# Engineering an antibody Fv against a PadR family regulator

A surface that mixes aromatic rings with charges of both signs poses a double problem: a binder must cover the rings while finding partners, or leaving water, for the charges beside them. The site studied here, on the transcription regulator PadR N-terminal domain-containing protein, is such a surface, with tyrosines set among glutamates, lysines and arginines.

Target sequence: MGAKISSDLIRGHTDTIVLAILKEGDSYGYEIYKKIIEKSEGQYELKEATLYSSFRRLEQEGCVTSYWGSETQGGRRKYYSMTASGETLYKRNRDDWEFTKEVIDKLL

Starting Fv: VH: EVQLVQSGAEVKKPGASVKVSCKASGYTFTDYGIHWVRQAPGQGLEWIGGIMLLFEEIYYRRKFQGRVTMTADTSTSTVYMELSSLRSEDTAVYYCARVLSDILEHGFILAYWGQGTLVTVSS VL: DVQVTQSPSSLSASVGDRVTITCRSSQSLLRSDGLSGLSWYLHKPGKAPQLLIYDASTRASGVPDRFSGSGSGTDFTLTISSLQPEDFATYYCLQNKNETLTFGQGTKVEIK

A model of the two together, with the target as the first chain:
């Protein structure tokens, strides 16, 4: 079993991670999850409800929009797209993370 | 405790439709996906499709695409599977199953099963 | 489409025997976390299927430790170390790497 990042250490970053995935293109819930697991090499554990709460929060704040995808892939999927406000939030949160990392590194 | 209770046996003629229900209890209904599996007489288990309730995503096995519809009613904690244009080959026991975990990494592991619903298609 | 094939299709065994069933996938089931999306089920006539093993080797809650799973990627094995009377059933592997699931054709374990 590989190492997992602590939930305490990752708290509050789900929205930024979702936006980072959507910066690469529109996607749907299970695909966003798969990209997160791939990029984190399985080190980031996610519940469906946690990821869904992020989608809701981002949509409520106008950072993403949603639409129904084509029926051609053997089912029905809700896609998310990042807005200009979403990109602004992503950049701010990424910069805040870099600052936080620098401060914490000095204290360790 | 997790329970899945399915609707009763059905007898249908070729060309008709059947709608099987699966009522869930003992957990937060929307947090876990529900899948449908069938077994025809003398055959193995066959996955039909599944629904992720929070994500509002539905997946069908290709061979059922166009004939199967899965829906849910959150007010009654019930998932439905409707199969149309029935053929004699659709005679089977139909099972609903809930996934083991709300942790996405585990994937679709079918841990909790309904009692099964016999659907007989005969002329 | 991911195909999974079990071997053997059936076998005869006595109580106390060690039983081995294999499952081979047409594509790698290895996930980014290093685990494989393969589960094993037991099914008896007139009853719902029962989960035995998931992630190739993790025993489900309440499943006796005589059941074990092994393998990774494309080749997987279910082992019953000492067959009990209640273990005469049909066993299925299921690939669950992605959004669509595929059962193996089943292995019937019969009393000798």
């Amino acid at each position: 079993m590989g190492a997992k990042i602590s939930s305490d250490l990752i708290r509050g970053h789900t929205d930024t991670i979702v936006l980072a995935i959507l910066k690469e293109g529109d996607s749907y819930g299970y695909e966003i999850y798969k990209k997160i697991i791939e990029k984190s090499e399985g080190q980031y554990e996610l519940k469906e409800a946690t990821l869904y709460s992020s989608f809701r929060r981002l949509e409520q704040e106008g950072c993403v929009t949603s639409y129904w995808g084509s029926e051609t892939q053997g089912g029905r999927r809700k896609y998310y797209s990042m807005t200009a406000s979403g990109e602004t939030l992503y950049k701010r949160n990424r910069d805040d993370w870099e600052f936080t990392k620098e401060v914490i590194d000095k204290l360790l | 405790e997790v329970q899945l209770v399915q609707s009763g046996a059905e007898v249908k003629k070729p060309g008709a439709s059947v709608k099987v229900s699966c009522k869930a209890s003992g957990y937060t209904f929307t947090d876990y996906g529900i899948h449908w599996v069938r077994q025809a007489p003398g055959q193995g288990l066959e996955w039909i499709g599944g629904i992720m309730l929070l994500f509002e995503e539905i997946y069908y096995r290709r061979k059922f695409q166009g004939r199967v519809t899965m829906t849910a009613d959150t007010s009654t904690s019930t998932v439905y599977m409707e199969l149309s244009s029935l053929r004699s080959e659709d005679t089977a026991v139909y099972y609903c199953a809930r996934v083991l975990s709300d942790i996405l990494e585990h994937g679709f592991i079918l841990a909790y099963w309904g009692q099964g619903t016999l659907v007989t298609v005969s002329s | 489409d991911v195909q999974v094939t079990q071997s053997p299709s059936s076998l005869s065994a006595s109580v106390g025997d060690r039983v081995t069933i294999t499952c081979r996938s047409s594509q790698s089931l290895l996930r980014s976390d290093g685990l494989s999306g393969l589960s094993w089920y037991l099914h008896k006539p007139g009853k719902a299927p029962q989960l035995l093993i998931y992630d190739a080797s993790t025993r489900a809650s309440g499943v006796p430790d005589r059941f074990s799973g092994s393998g990774s990627g494309t080749d997987f094995t279910l082992t019953i170390s000492s067959l009990q009377p209640e273990d005469f059933a049909t066993y299925y592997c299921l690939q669950n790497k992605n959004e669509t699931l595929t059962f193996g054709q089943g292995t019937k374990v019969e009393i000798k």

All structures and binding outcomes described here come from computation, and none has been measured. Residues are numbered sequentially along each chain rather than by an antibody convention.

The starting Fv engages the target mainly through CDR-H2 and CDR-H3. Each mutant is built from and compared with the reference, the best design up to that point.

1. Heavy Leu53Asp is predicted to weaken binding. In CDR-H2, the leucine only grazes target Glu48, and the aspartate finds no lasting partner. Elsewhere, heavy Ile103 loses its packing against target Lys47 and light Ser32 leaves target Ile37, although light Glu99 gains a salt bridge to target Arg77. These scattered changes offer no clear explanation. The starting design remains the reference.

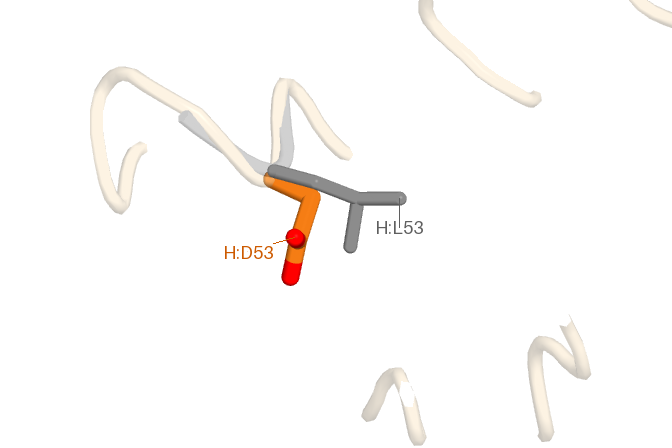
Heavy Leu53Asp, with the old side chain in gray and the new in orange; target residues, blue in these close-ups, are too distant to appear here. In every panel, a dashed line is a polar contact in that particular model; the text goes by what most predictions agree on, which may be fewer bonds.

2. Heavy Ile103Tyr leaves predicted affinity about the same. The isoleucine, in CDR-H3, lies against target Glu45 and Lys47, and the tyrosine keeps both while reaching target Leu46. Heavy Asp102 gains a salt bridge to target Lys47, but packing against target Gly74 and Ile37 is lost elsewhere. The position appears to accommodate a ring without net benefit, and isoleucine stays.

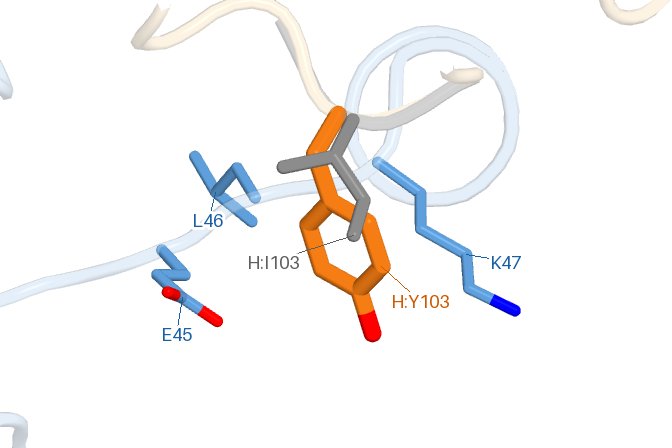
Heavy Ile103Tyr beside target Glu45, Leu46 and Lys47.

3. With heavy Phe55Lys/Leu104Glu, predicted affinity falls sharply. In the reference, heavy Phe55 of CDR-H2 nestles among target Gly29, Tyr30, Glu48, Leu51, Tyr52 and Phe55, while heavy Leu104 of CDR-H3 meets target Tyr30, Tyr33, Lys47 and Glu48. The mutant cannot be placed reliably, so its contacts are unknown. Burying charges in these largely nonpolar surroundings is probably costly, though the two effects cannot be separated. Neither mutation is kept.

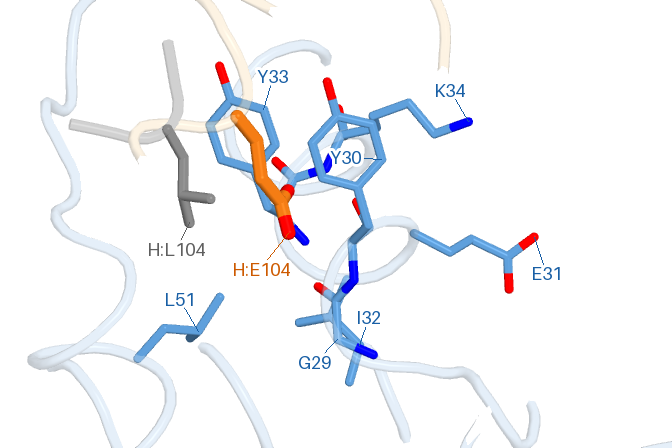
Heavy Leu104Glu, overlaid on the reference pose, near target Tyr30, Tyr33, Lys34 and Leu51.

4. Heavy Asp31Lys/Leu104His scores far below the reference. Heavy position 31, in CDR-H1, only brushes the target with either side chain. The histidine still touches target Tyr30, Tyr33 and Glu48, but lacks the leucine's contact with target Lys47 and its backbone hydrogen bond to target Leu46. Heavy Asp102 also loses its backbone bond to target Glu48, and their negative charges now lie close together. A disturbed CDR-H3 seems the likelier cause, although neither mutation is tested alone. Both are dropped.

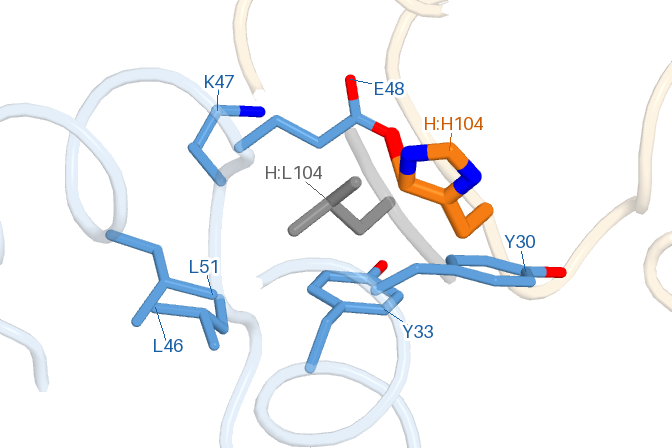
Heavy Leu104His among target Tyr30, Tyr33, Leu46, Lys47, Glu48 and Leu51.

5. Heavy Ile58Thr/Ile103Leu is expected to enhance affinity. Heavy residue 58, in CDR-H2, pairs its backbone with that of Arg76 in a target strand. Threonine preserves this pairing, bonds through its hydroxyl to the same residue's backbone, and adds a bond from its own backbone to target Arg77. Heavy Leu103 touches the same residues as the isoleucine, while light Glu99 gains a salt bridge to target Arg77. The added polar contacts plausibly help, but the credit belongs to the pair. This mutant becomes the reference.

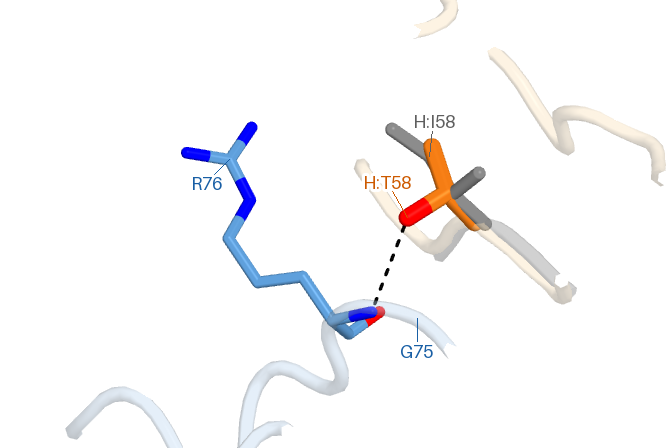
Heavy Ile58Thr next to target Gly75 and Arg76.

6. Heavy Asp102Trp is expected to reduce affinity. Both side chains rest against target Lys47, but with tryptophan the backbone hydrogen bond to target Glu48 disappears. The bulky ring may shift this stretch of CDR-H3, and it also removes a negative charge from beside the lysine. Aspartate is retained.

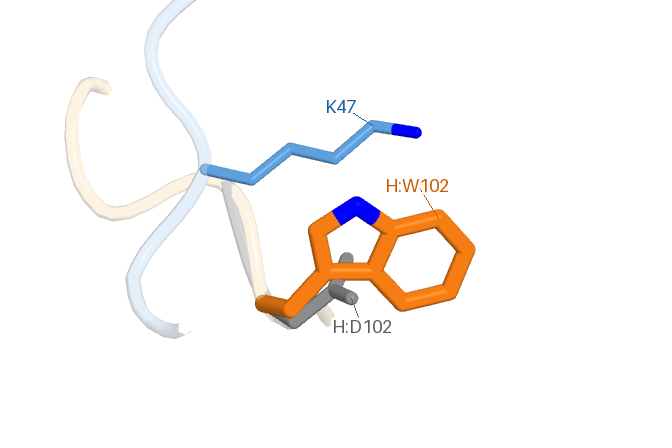
Heavy Asp102Trp with target Lys47.

7. Heavy Thr58Gln/Leu103Glu scores below the reference. Glutamine maintains the bonds made by the binder's backbone but does not replace the hydroxyl's bond to target Arg76. The glutamate still lies against target Glu45 and Lys47, bringing its carboxylate near that of Glu45. The missing bond, the repulsion or both could account for the loss, and the reference stands.

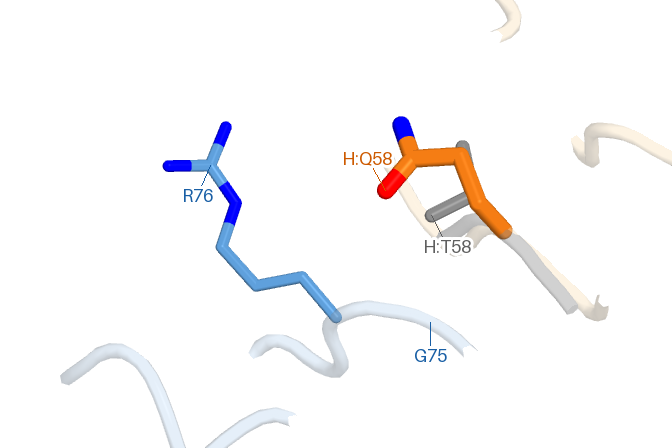
Heavy Thr58Gln alongside target Gly75 and Arg76.

8. Heavy Leu53Asn/Glu57Tyr is predicted to weaken binding greatly. The asparagine makes no persistent contact. Heavy Glu57 lies against target Tyr28 and Arg77 and bonds to the backbone of target Gly29; tyrosine keeps that bond but packs against target Tyr52 instead. The whole binder shifts, with heavy Met52 leaving target Tyr30 and heavy Leu54 leaving target Glu48 and Ala49. The ring may not fit where the glutamate sat, though a contribution from the asparagine cannot be excluded. Both mutations are discarded.

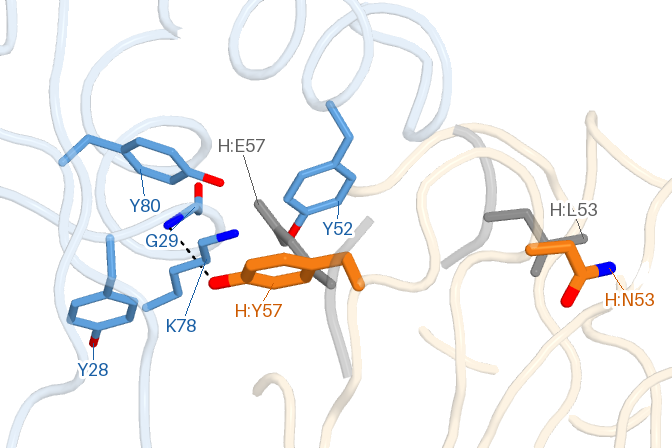
Heavy Leu53Asn/Glu57Tyr, with the reference overlaid on the new pose, near target Tyr28, Gly29, Tyr52, Lys78 and Tyr80.

9. With heavy Leu104Val, predicted affinity falls. In the current reference, the leucine touches target Tyr30, Tyr33 and Glu48. Valine retains the tyrosines but no longer reaches the glutamate, and a new salt bridge from heavy Asp102 to target Lys47 does not make up the difference. This single mutation suggests that length and shape matter here as well as hydrophobicity. Leucine stays.

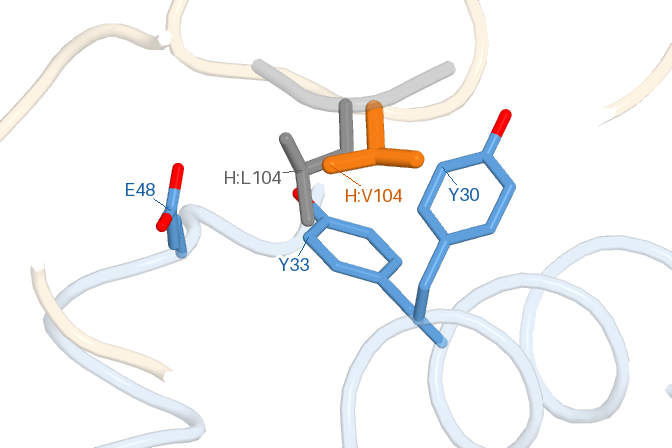
Heavy Leu104Val with target Tyr30, Tyr33 and Glu48.

10. Heavy Asp31Trp/Leu54Thr is expected to reduce affinity. Despite its size, the tryptophan only skims target Glu48 and Ala49, as the aspartate does. Heavy Leu54 covers target Glu48, Ala49 and Tyr52; threonine gains a hydrogen bond to the glutamate but gives up the alanine. Heavy Glu56 also loses its packing against target Trp68. The new bond may not repay the lost packing, although the tryptophan could share responsibility. The reference is unchanged.

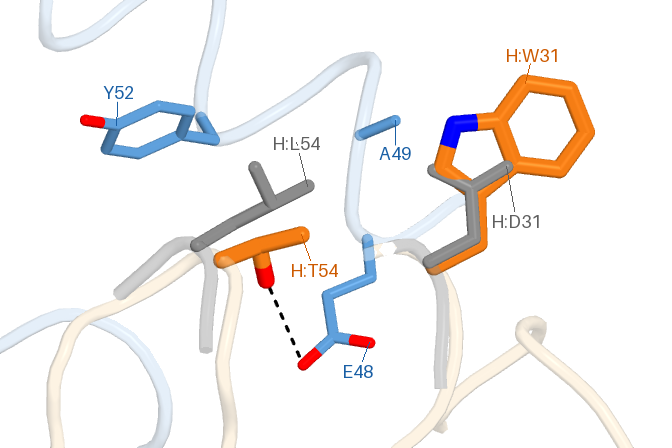
Heavy Asp31Trp/Leu54Thr near target Glu48, Ala49 and Tyr52.

11. Heavy Glu56Trp/Leu104Ile scores far below the reference. No dependable pose emerges, so only the old contacts can guide interpretation. Heavy Glu56 rests on target Trp68 and forms a salt bridge with target Lys78, which tryptophan cannot reproduce. Isoleucine, like valine, branches next to the backbone and may fit poorly beside target Tyr30 and Tyr33. Either could be responsible, and neither is carried forward.

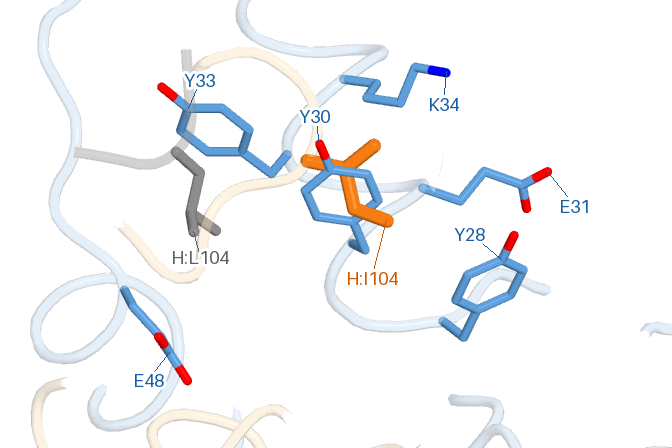
Heavy Leu104Ile, overlaid on the reference pose, near target Tyr28, Tyr30, Tyr33 and Glu48.

12. For heavy Phe55Thr/Leu104Gly, predicted affinity falls steeply. Of the phenylalanine's neighbors, threonine reaches only target Tyr52. Glycine makes a backbone hydrogen bond to target Tyr33 but has no side chain to pack. The salt bridge from heavy Glu56 to target Lys78 is also lost. Shrinking both residues probably leaves the center of the interface underfilled, and the mutant is set aside.

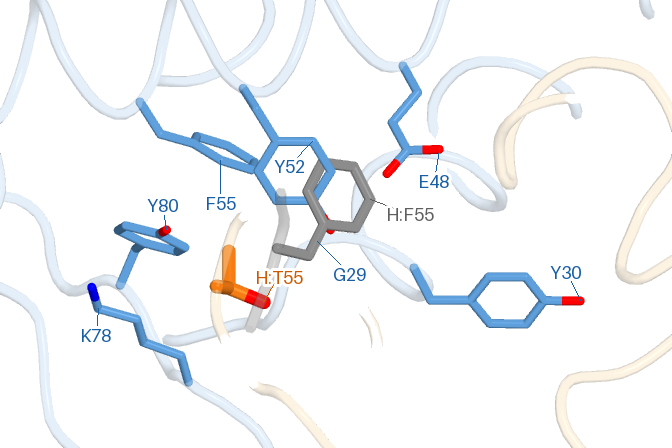
Heavy Phe55Thr among target Gly29, Tyr30, Glu48, Tyr52 and Phe55.

13. Heavy Phe55Leu/light Asp33Tyr is predicted to strengthen binding. Leucine retains target Gly29, Glu48, Tyr52 and Phe55, loses target Tyr30 and Leu51, and adds a hydrogen bond from its backbone to target Glu48. In CDR-L1, where the aspartate hardly reaches target Gly42, the tyrosine lies across target Ile37, Glu41 and Gly42. One reading is that leucine fills the pocket adequately while tyrosine widens the interface, but their separate effects are unknown. Both enter the reference.

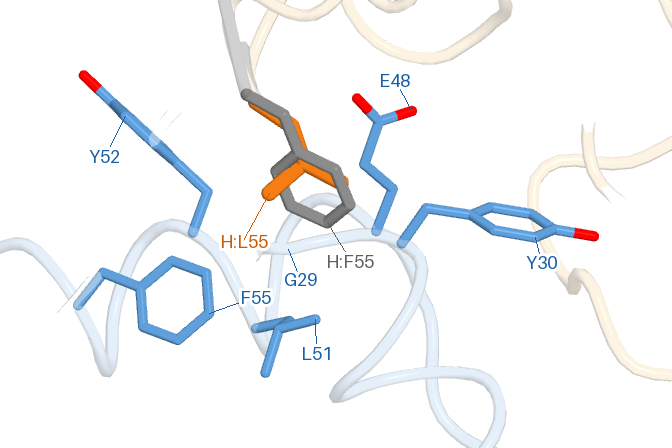
Heavy Phe55Leu among target Gly29, Tyr30, Glu48, Leu51, Tyr52 and Phe55.

14. With heavy Gly107Ala, predicted affinity rises. The glycine, in CDR-H3, has no stable target contact, and alanine merely grazes target Tyr30. Elsewhere, heavy Leu55 reaches target Leu51, heavy Asp102 forms a salt bridge with target Lys47, and heavy Leu104 trades a backbone bond to target Tyr33 for one to target Leu46. Since alanine restricts the backbone more than glycine does, it may act indirectly by steadying the loop. The mutation is kept.

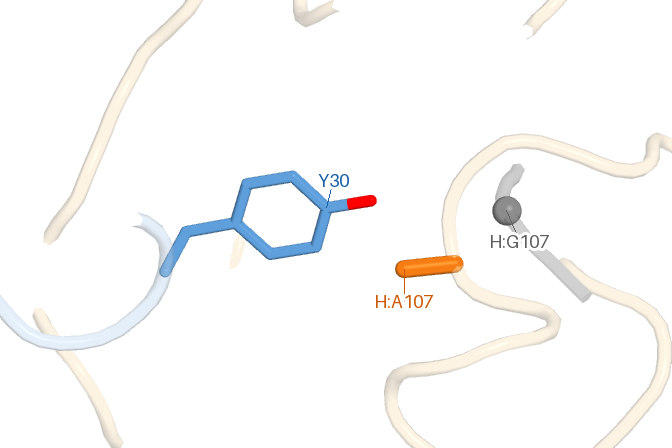
Heavy Gly107Ala, with the preceding reference overlaid on the new pose, beside target Tyr30.

The best design overall combines heavy Phe55Leu/Ile58Thr/Ile103Leu/Gly107Ala with light Asp33Tyr. Its predicted affinity is far above that of the starting Fv, and its interface is modelled with confidence.

Final Fv: VH: EVQLVQSGAEVKKPGASVKVSCKASGYTFTDYGIHWVRQAPGQGLEWIGGIMLLLEETYYRRKFQGRVTMTADTSTSTVYMELSSLRSEDTAVYYCARVLSDLLEHAFILAYWGQGTLVTVSS VL: DVQVTQSPSSLSASVGDRVTITCRSSQSLLRSYGLSGLSWYLHKPGKAPQLLIYDASTRASGVPDRFSGSGSGTDFTLTISSLQPEDFATYYCLQNKNETLTFGQGTKVEIK

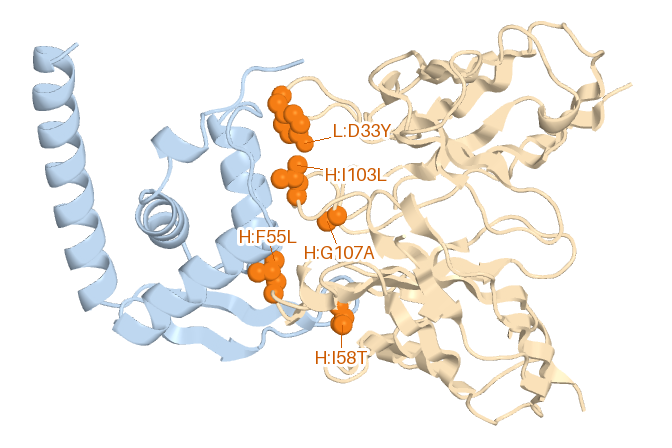
The final complex, with the target in pale blue, the binder in pale orange and side chains that differ from the start as orange spheres.

For this target, the predictions favor a hydrophobic center built on heavy positions 55 and 104. Position 55 accepts phenylalanine or leucine against target Leu51, Tyr52 and Phe55. Position 104, beside target Tyr30 and Tyr33, appears to prefer leucine: every mutant replacing it scores lower, although only valine is tested alone.

Around this center, the favored designs keep leucine at heavy 53 and 54 and place acidic side chains by the target's basic ones: heavy Glu56 by Lys78, heavy Glu57 by Arg77, heavy Asp102 by Lys47, heavy Glu105 by Lys4, and light Glu99 by Lys34 and Arg77. The last two positions are never varied. The predictions also favor threonine at heavy 58 together with leucine at heavy 103, tyrosine at light 33 together with leucine at heavy 55, and alanine at heavy 107. They argue against charged or very small side chains in the center, large rings in place of the acids at heavy 56, 57 and 102, and an added negative charge beside target Glu45.